Researcher: The target is a cyclase family protein from Bacteroidales: MKLHIDLDSSYPAYEWLEKQADKIGARGHFGTHIDCYSKTPSENNYNLPVFILDCREGMPTLNEAKKLPSLEGQALLLYTDNLNQNDYGSKAYFNDMDTSLSMDILEEILKANPQLILIDSYGIGRHGEHHQSLDVRCEQSDCFVIENILVKPEMISEIRQIQVSFDLDYPSTGKPCEVTYSK

The starting design is a 93-residue minibinder: MKVEEIDFELPVSLLLIRFRSLVAKFNRNASNSSFSKSSKSKKADKEIKKIKKKIKDFVEELAEITDDDEKAKLTEESVEEFQEGFDKVEELL

Predicted structure:
Amino acid sequence: MKLHIDLDSSYPAYEWLEKQADKIGARGHFGTHIDCYSKTPSENNYNLPVFILDCREGMPTLNEAKKLPSLEGQALLLYTDNLNQNDYGSKAYFNDMDTSLSMDILEEILKANPQLILIDSYGIGRHGEHHQSLDVRCEQSDCFVIENILVKPEMISEIRQIQVSFDLDYPSTGKPCEVTYSK
Amino acid sequence: MKVEEIDFELPVSLLLIRFRSLVAKFNRNASNSSFSKSSKSKKADKEIKKIKKKIKDFVEELAEITDDDEKAKLTEESVEEFQEGFDKVEELL
């Protein structure tokens, strides 16, 4: 059961967009991908239990982050509903929902020791150097961020385990990945 | 060939991702005293500032265009210029 999105010839203007992404040198960040700015994961896959944090009413506050249980050996899924509400790549997807975290909130999340942070949005940071500094901070704790998954509300009670696979040697700071879930 | 509505926010977001990655690489190299004092470091910093301004100008110009064919042409031309700018900085890093 799939959480990654399919971008192929059925996506509007796919060939044009893929060409621009390639010329920009950011093709690995097109679609569902794992960010690897300063470090690369030690293996080409994950199979982890997942803790889901419901973020539809907003990203976690500092106090909410402090209340997280230990996530050692687990993934954290930040469920925003952004990609379910807004088409991938649209103006609304990037602009209508703020799914960013402040650094102090991220530090509290990382104290819980998740191996992955997955988000059904453009990322955990919105602008400039701050976005990448958040991802790099995760990587310093051997935690990697996966962006642009599609989570529908009816899936939430069924997502118990997630599987991720990607090419470790993909030559980019973003590596396209397949993401699936099981009960 | 079918003309489909293009999501022009995608190229912009990808440019910002690539630009941020380039800046991060520069900052990592600049923490090395040998590089931070070099003429390559000064040239790279200057080129990065030019690219940042060009991205801002591109986003502003794109927002004022209503015709998708014009937006696509601007994007293609701008991406070519950004690719050249990124290559220049990478050679200095």
């Amino acid at each position: 059961m799939k959480l990654h999105i399919d971008l192929d010839s059925s996506y509007p203007a796919y060939e044009w967009l893929e060409k621009q992404a390639d010329k920009i040198g950011a093709r690995g960040h097109f679609g569902t991908h794992i960010d690897c700015y300063s470090k690369t994961p030690s293996e080409n896959n994950y199979n982890l239990p997942v803790f889901i944090l419901d973020c539809r009413e907003g990203m976690p506050t500092l106090n909410e982050a402090k209340k997280l249980p230990s996530l050692e050996g687990q993934a954290l899924l930040l469920y925003t509903d952004n990609l379910n509400q807004n088409d991938y790549g649209s103006k609304a997807y990037f602009n209508d929902m703020d799914t960013s975290l402040s650094m102090d909130i991220l530090e509290e999340i990382l104290k819980a020791n998740p191996q992955l942070i997955l988000i059904d949005s453009y990322g955990i940071g919105r602008h400039g150097e701050h976005h990448q500094s958040l991802d790099v901070r995760c990587e310093q704790s051997d935690c990697f961020v996966i962006e642009n998954i599609l989570v529908k509300p009816e899936m939430i009670s069924e997502i118990r385990q997630i599987q991720v696979s990607f090419d470790l040697d993909y030559p980019s700071t973003g590596k396209p990945c397949e993401v699936t879930y099981s009960k | 060939m079918k003309v489909e509505e293009i999501d022009f926010e995608l190229p912009v977001s990808l440019l910002l991702i690539r630009f941020r990655s380039l800046v991060a690489k520069f900052n990592r190299n600049a923490s090395n005293s040998s590089f931070s004092k070099s003429s390559k470091s000064k040239k790279a910093d200057k080129e990065i500032k030019k690219i940042k301004k060009k991205i801002k100008d591109f986003v502003e110009e794109l927002a004022e265009i209503t015709d998708d064919d014009e937006k696509a042409k601007l994007t293609e031309e701008s991406v070519e210029e950004f690719q050249e700018g990124f290559d220049k900085v990478e050679e200095l890093l």

Where do they meet?

Modeller: Binder helix 1 lies across the target's W16, L17, I24, H29, F30, Y88 and F94, a largely nonpolar surface, and extends to its G128. Binder helix 4 rests against the target's W16, K23 and I24. All structures and outcomes here are computational predictions, untested by experiment.

Researcher: What do E9Q, I17A and R20N do to the binder's helix 1?

Modeller: They are predicted to stabilize the complex greatly, and this variant becomes the baseline. Where R20 only rested against target G128, N20 hydrogen-bonds to that residue's backbone and to target Q132, and reaches Y37. Q9 gives up target K91 but hydrogen-bonds to N95, while A17 keeps target H29. Smaller side chains may let the helix settle closer, though no single edit can take the credit.

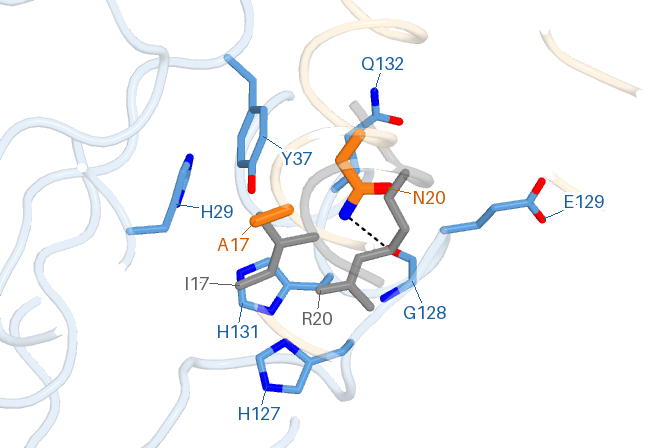
R20N and I17A near target H29, Y37, G128 and Q132, with old side chains gray, new ones orange and target residues blue. Dashes in these pictures mark polar contacts in a single prediction; a bond that most other predictions lack is treated as absent in the text.

Researcher: And V23I with Q83H?

Modeller: The calculation strongly disfavors them, and the binder shifts pose. Q83 hydrogen-bonds to the backbone of target K23, whereas H83 finds no lasting partner, which may loosen helix 4. Binder position 23 moves from grazing target Q132 to lying against P12.

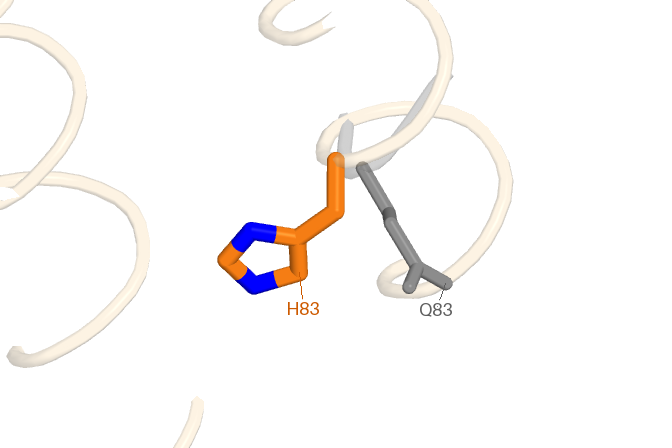
Q83H, with the old binder overlaid on the new pose and no target residue near enough to draw.

Researcher: How about E5G, L10R and P11S?

Modeller: This variant is predicted to destabilize the complex. L10 sits among the target's Y11, L17, Y88 and F94, a poor home for a charge. In a different pose, R10 instead forms a salt bridge with target E147, S11 hydrogen-bonds to target H127, and G5 loses target P12. The new polar bonds apparently cannot replace the nonpolar packing.

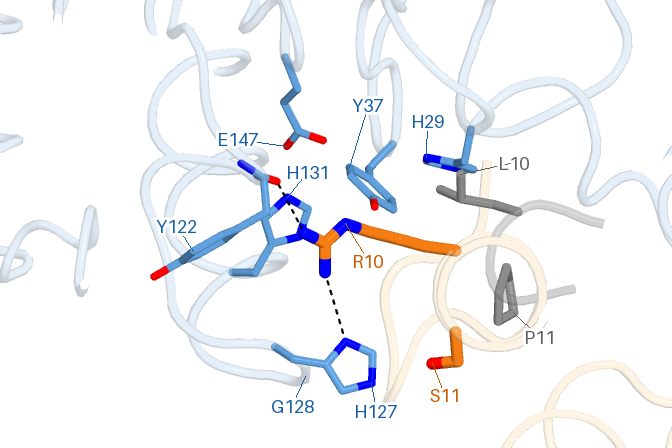
L10R and P11S near target H127, H131 and E147, with the old binder overlaid on the new pose.

Researcher: What comes of F8K and E80R?

Modeller: They are heavily disfavored, and the pose changes. F8 covers target W16 and E80 pairs with target K23, but neither replacement holds a contact. Losing an aromatic ring and setting a positive charge against a lysine could both contribute.

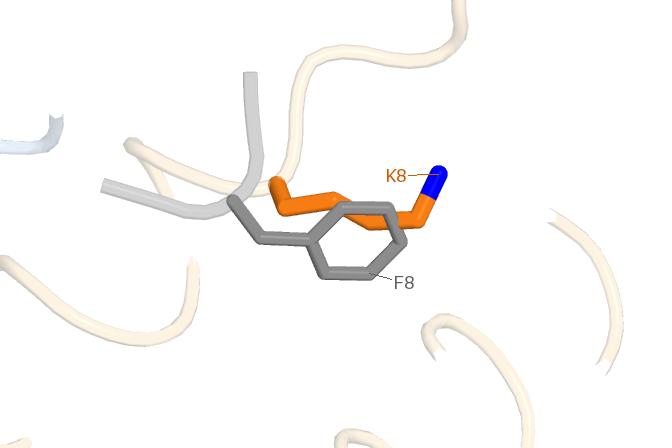
F8K, with the old binder overlaid on the new pose and no target residue within drawing range.

Researcher: What about two tryptophans, D7W and L10W?

Modeller: The prediction is a large destabilization. W7 trades target S90 and K91 for W16, while W10 keeps most of the leucine's partners. Elsewhere, binder V3 loses target W16 and binder Q9 loses its hydrogen bond, so the extra bulk may displace the start of the helix.

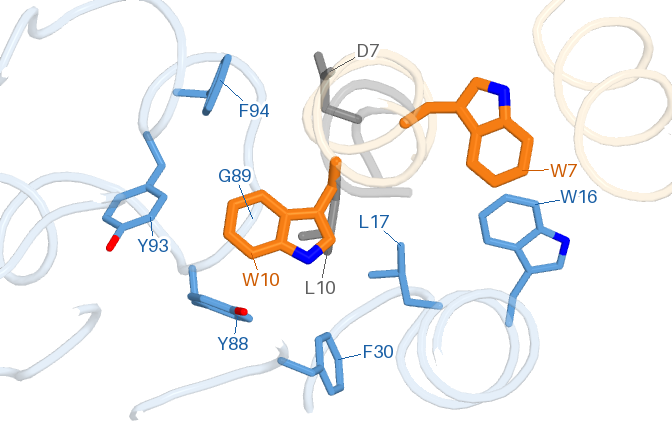
L10W and D7W among target W16, L17, Y88 and F94.

Researcher: And A17R with E76L?

Modeller: The calculation disfavors this pair by a wide margin. A17 touches only target H29, whereas R17 reaches on to form salt bridges with target D35 and E147. Meanwhile, L76 loses the glutamate's hydrogen bond and packing with target W16. That loss, or the cost of burying arginine, may outweigh the new bridges.

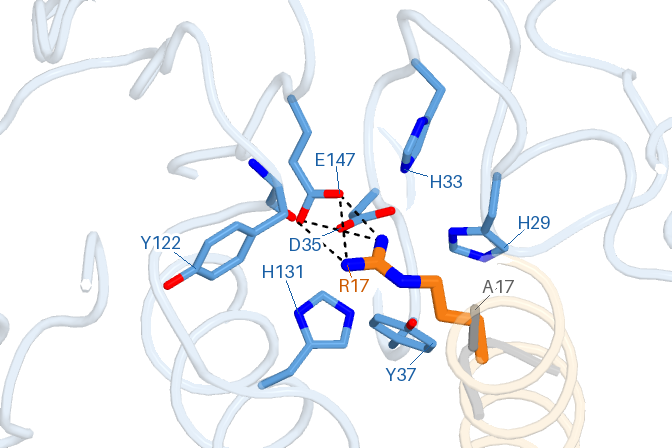
A17R beside target H29, H33, D35 and E147.

Researcher: How do L14S, S21Y and T75I fare?

Modeller: They are predicted to destabilize the complex sharply, with a changed pose. Position 14 leaves target H29 and F30 for F94, position 21 leaves target Y37 and T173 for the loop around G89, and position 75 loses target W16. Serine is plausibly too small and polar to replace the leucine, and tyrosine too large to replace the serine.

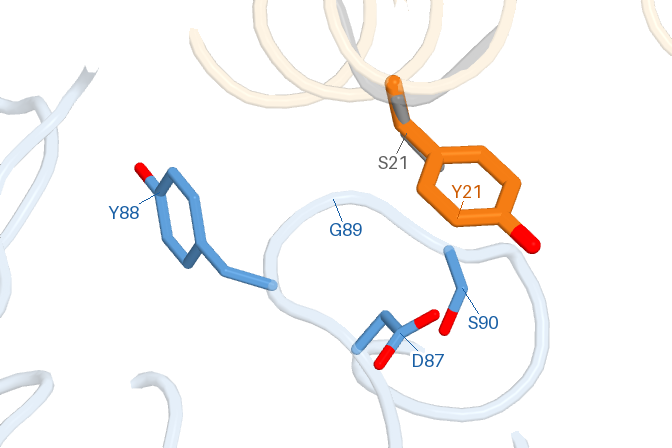
S21Y near target D87, G89 and S90, with the old binder overlaid on the new pose.

Researcher: What happens with I6K and L10I?

Modeller: The calculation favors them, so both are carried into the baseline. I10 keeps target L17, Y88 and G89, exchanging Y11 and F94 for F30. K6 gives up the isoleucine's packing around target W16 and only skims G89 and S90, while binder D7 gains target A13 and binder P11 gains target W16. The helix may seat better, but the two edits' contributions cannot be separated.

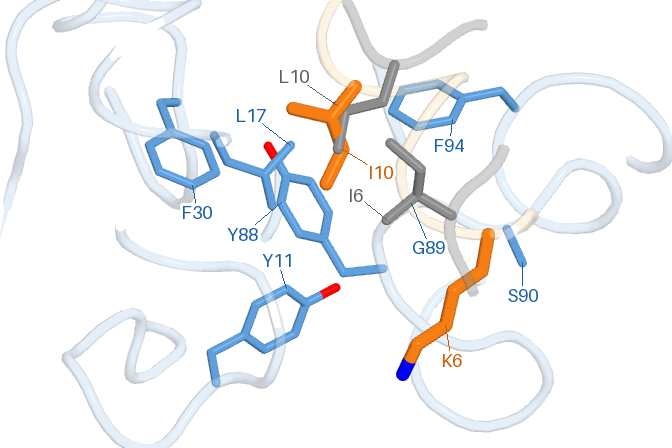
L10I and I6K with target L17, F30, Y88, G89 and S90.

Researcher: What of P11V, V23S and S41G?

Modeller: Predicted stability is about unchanged, so the baseline stays. V11 keeps target W16 and swaps L17 for Q20, preserving some nonpolar cover. S23 lets go of target E129, and position 41 has no regular target partner either way.

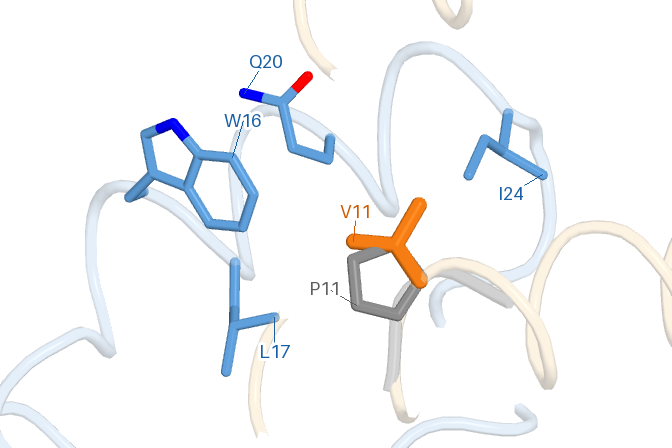
P11V beside target W16, L17 and Q20.

Researcher: And N27K, F35Y and A63D?

Modeller: The calculation is essentially indifferent. Position 27 still just brushes target Q132, and position 35 remains off the interface. D63 adds a salt bridge to target K91 without evident benefit, perhaps because water competes for both charges.

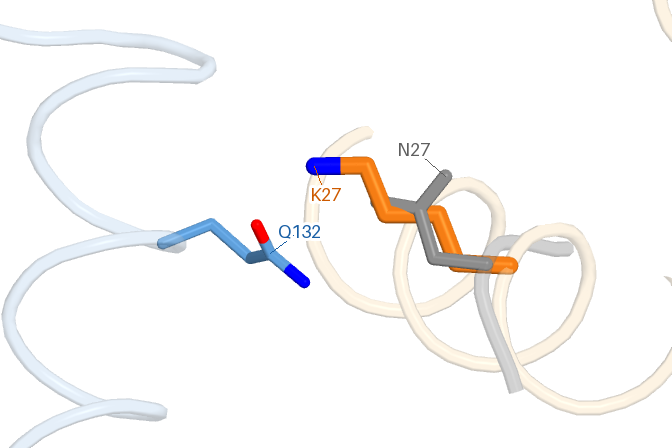
N27K near target Q132.

Researcher: What if L15F accompanies V23S?

Modeller: That combination is disfavored. F15 meets target I24 just as the leucine does, but binder R18 loses its packing there, and S23 again drops target E129. These modest changes offer no clear explanation.

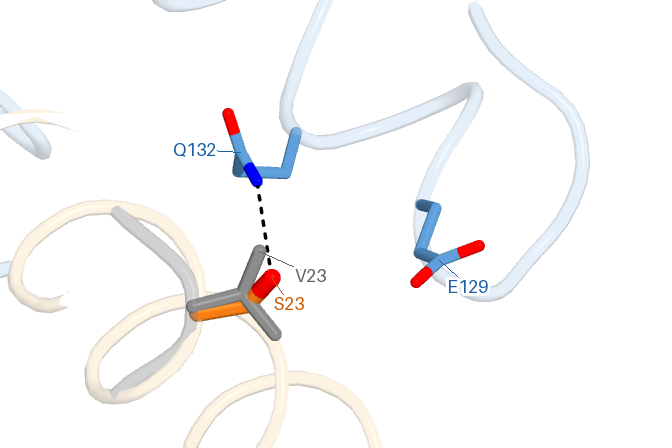
V23S near target E129 and Q132.

Researcher: How about M1Y and R18Y?

Modeller: A major destabilization is predicted, along with a different pose. R18 hydrogen-bonds to the backbone of target I24, whereas Y18 ends up against target G89. Y1 also loses the methionine's contact with target A13. The arginine's bond may help hold the helix in register.

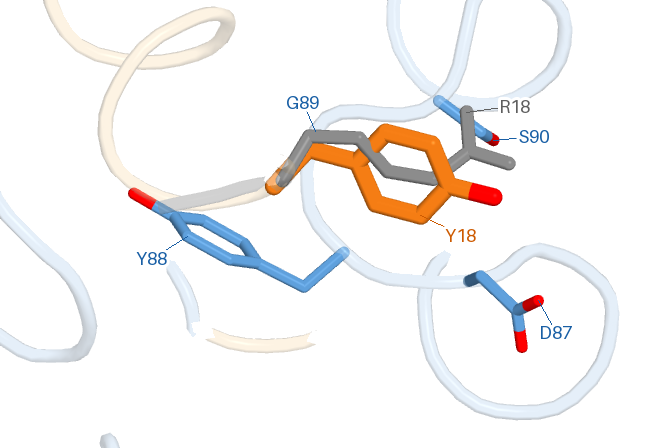
R18Y near target Y88, G89 and S90, with the old binder overlaid on the new pose.

Researcher: What do K6F, D7H and P11E give?

Modeller: They are strongly disfavored, and the binder repositions. F6 lands on target Y37 and T173, H7 leaves target A13 for G128, and E11 leaves target W16 and L17 for H127. A charge probably suits that nonpolar spot poorly, though the other edits may matter too.

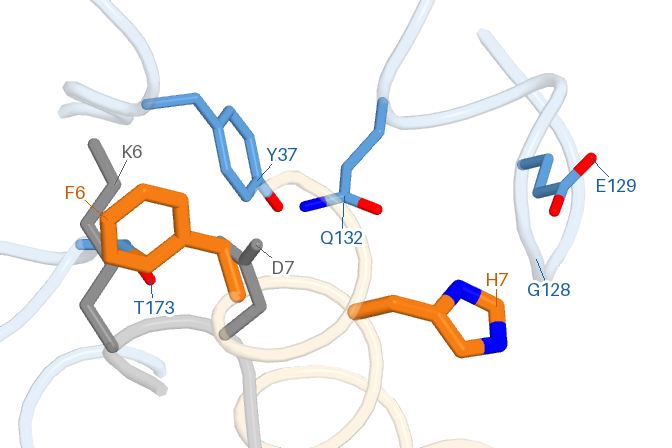
D7H and K6F near target Y37, G128, Q132 and T173, with the old binder overlaid on the new pose.

Researcher: And L16R with V23S?

Modeller: The variant is neither favored nor disfavored. R16 keeps the leucine's packing on target H127 and adds a hydrogen bond to it, while S23 loses target E129. Arginine's long aliphatic stem may stand in for leucine here.

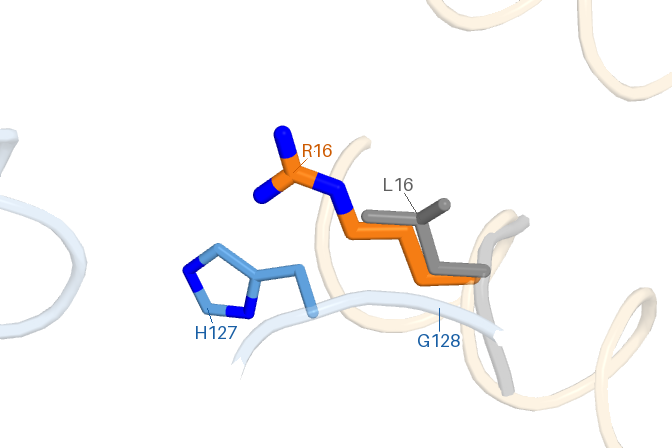
L16R beside target H127 and G128.

Researcher: What about pairing P11V with L15F?

Modeller: The prediction hardly moves. V11 again exchanges target L17 for Q20, and F15 retains target I24. Both L15F and V23S therefore appear tolerated in other company, so neither alone clearly explains why they are disfavored together.

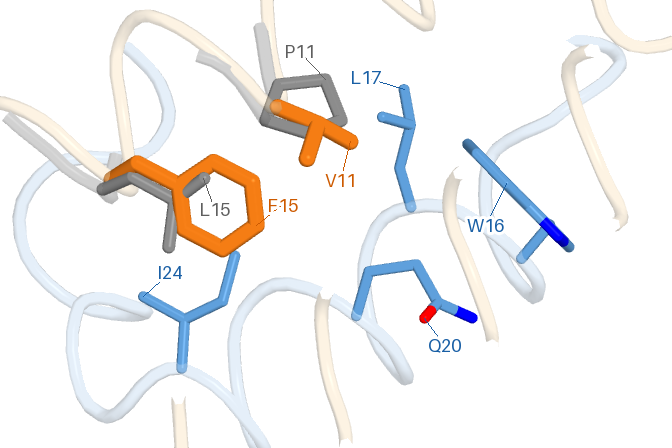
P11V and L15F with target W16, L17, Q20 and I24.

Researcher: How do P11L, L16F and A17S compare?

Modeller: They come out about level with the baseline. L11 leaves target W16 and L17 for Q20, F16 stays on target H127, and S17 stays on target H29. These positions seem to allow some latitude, with serine remaining close to alanine in size.

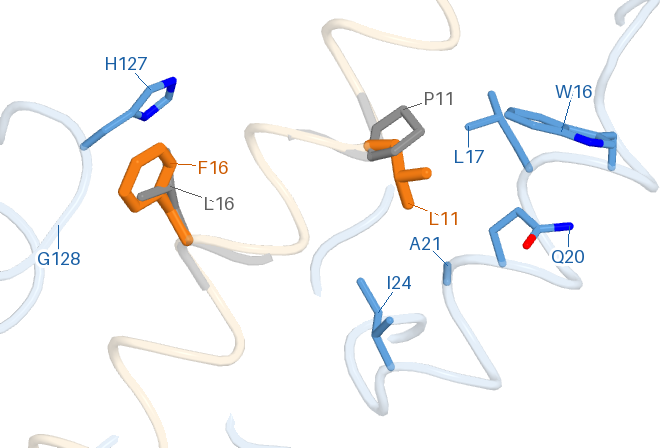
P11L and L16F with target W16, L17, Q20 and H127.

Researcher: And L15W with Q83E?

Modeller: They are predicted to destabilize the complex severely, and the pose changes. W15 loses target I24, and E83 loses target K23. Tryptophan may be too bulky, and glutamate cannot donate glutamine's hydrogen bond to a backbone carbonyl.

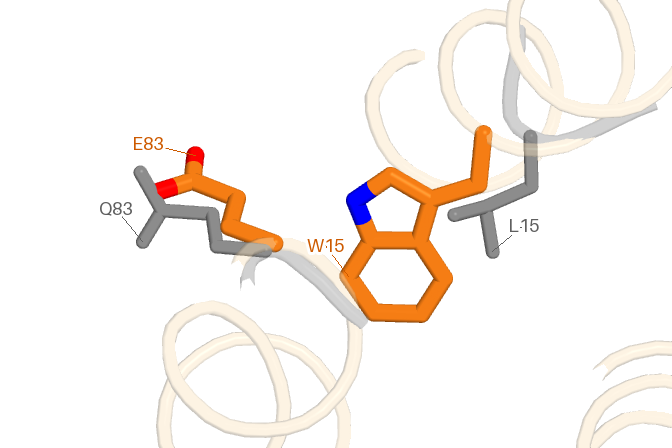
Q83E and L15W, with the old binder overlaid on the new pose and no target residue close enough to show.

Researcher: What results from K6N, Q9S and L14M?

Modeller: The calculation disfavors them. N6 settles against target S90, but the shorter S9 loses target K91, and M14 loses target H29 while keeping the leucine's other partners. Flexible methionine may fill this hollow less snugly, although its effect is not isolated.

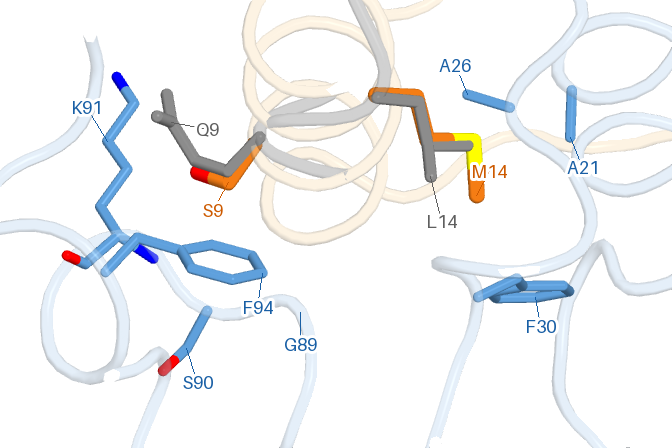
L14M and Q9S with target A21, A26, F30, K91 and F94.

Researcher: Which design is best overall, and what does this target want?

Modeller: The best carries I6K, E9Q, L10I, I17A and R20N. It is strongly favored over the start and has a confidently predicted interface: MKVEEKDFQIPVSLLLARFNSLVAKFNRNASNSSFSKSSKSKKADKEIKKIKKKIKDFVEELAEITDDDEKAKLTEESVEEFQEGFDKVEELL

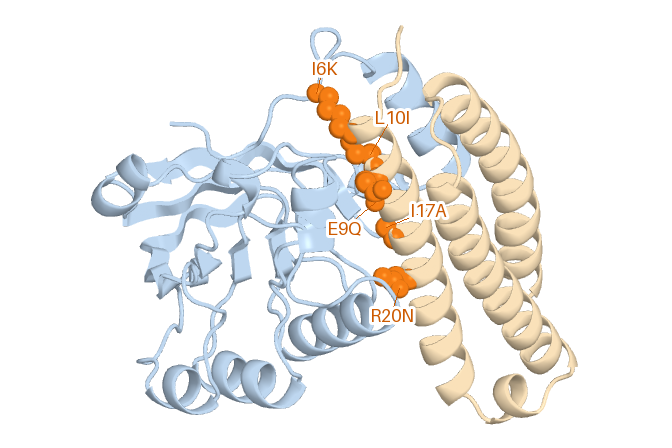
The final complex, with the target pale blue, the binder pale orange and side chains changed from the start as orange spheres.

Modeller: Since edits come in groups, preferences at single positions are inferences. The predictions favor a nonpolar core on binder helix 1: F8 on target W16, I10 against target L17, F30 and Y88, and L14 against target A21, I24, H29 and F30. Further along, they favor compact side chains, with alanine or serine at 17, asparagine at 20 and serine at 21.

They also favor keeping the binder's polar anchors: R18 to the target's I24 backbone, E76 to its W16, and E80 and Q83 to its K23. Binder position 16 seems permissive, and position 11 tolerates proline, valine or leucine. The calculation argues against charges at binder positions 8, 10 and 11, very bulky side chains at 10, 15, 17 and 21, and trading established contacts for new salt bridges.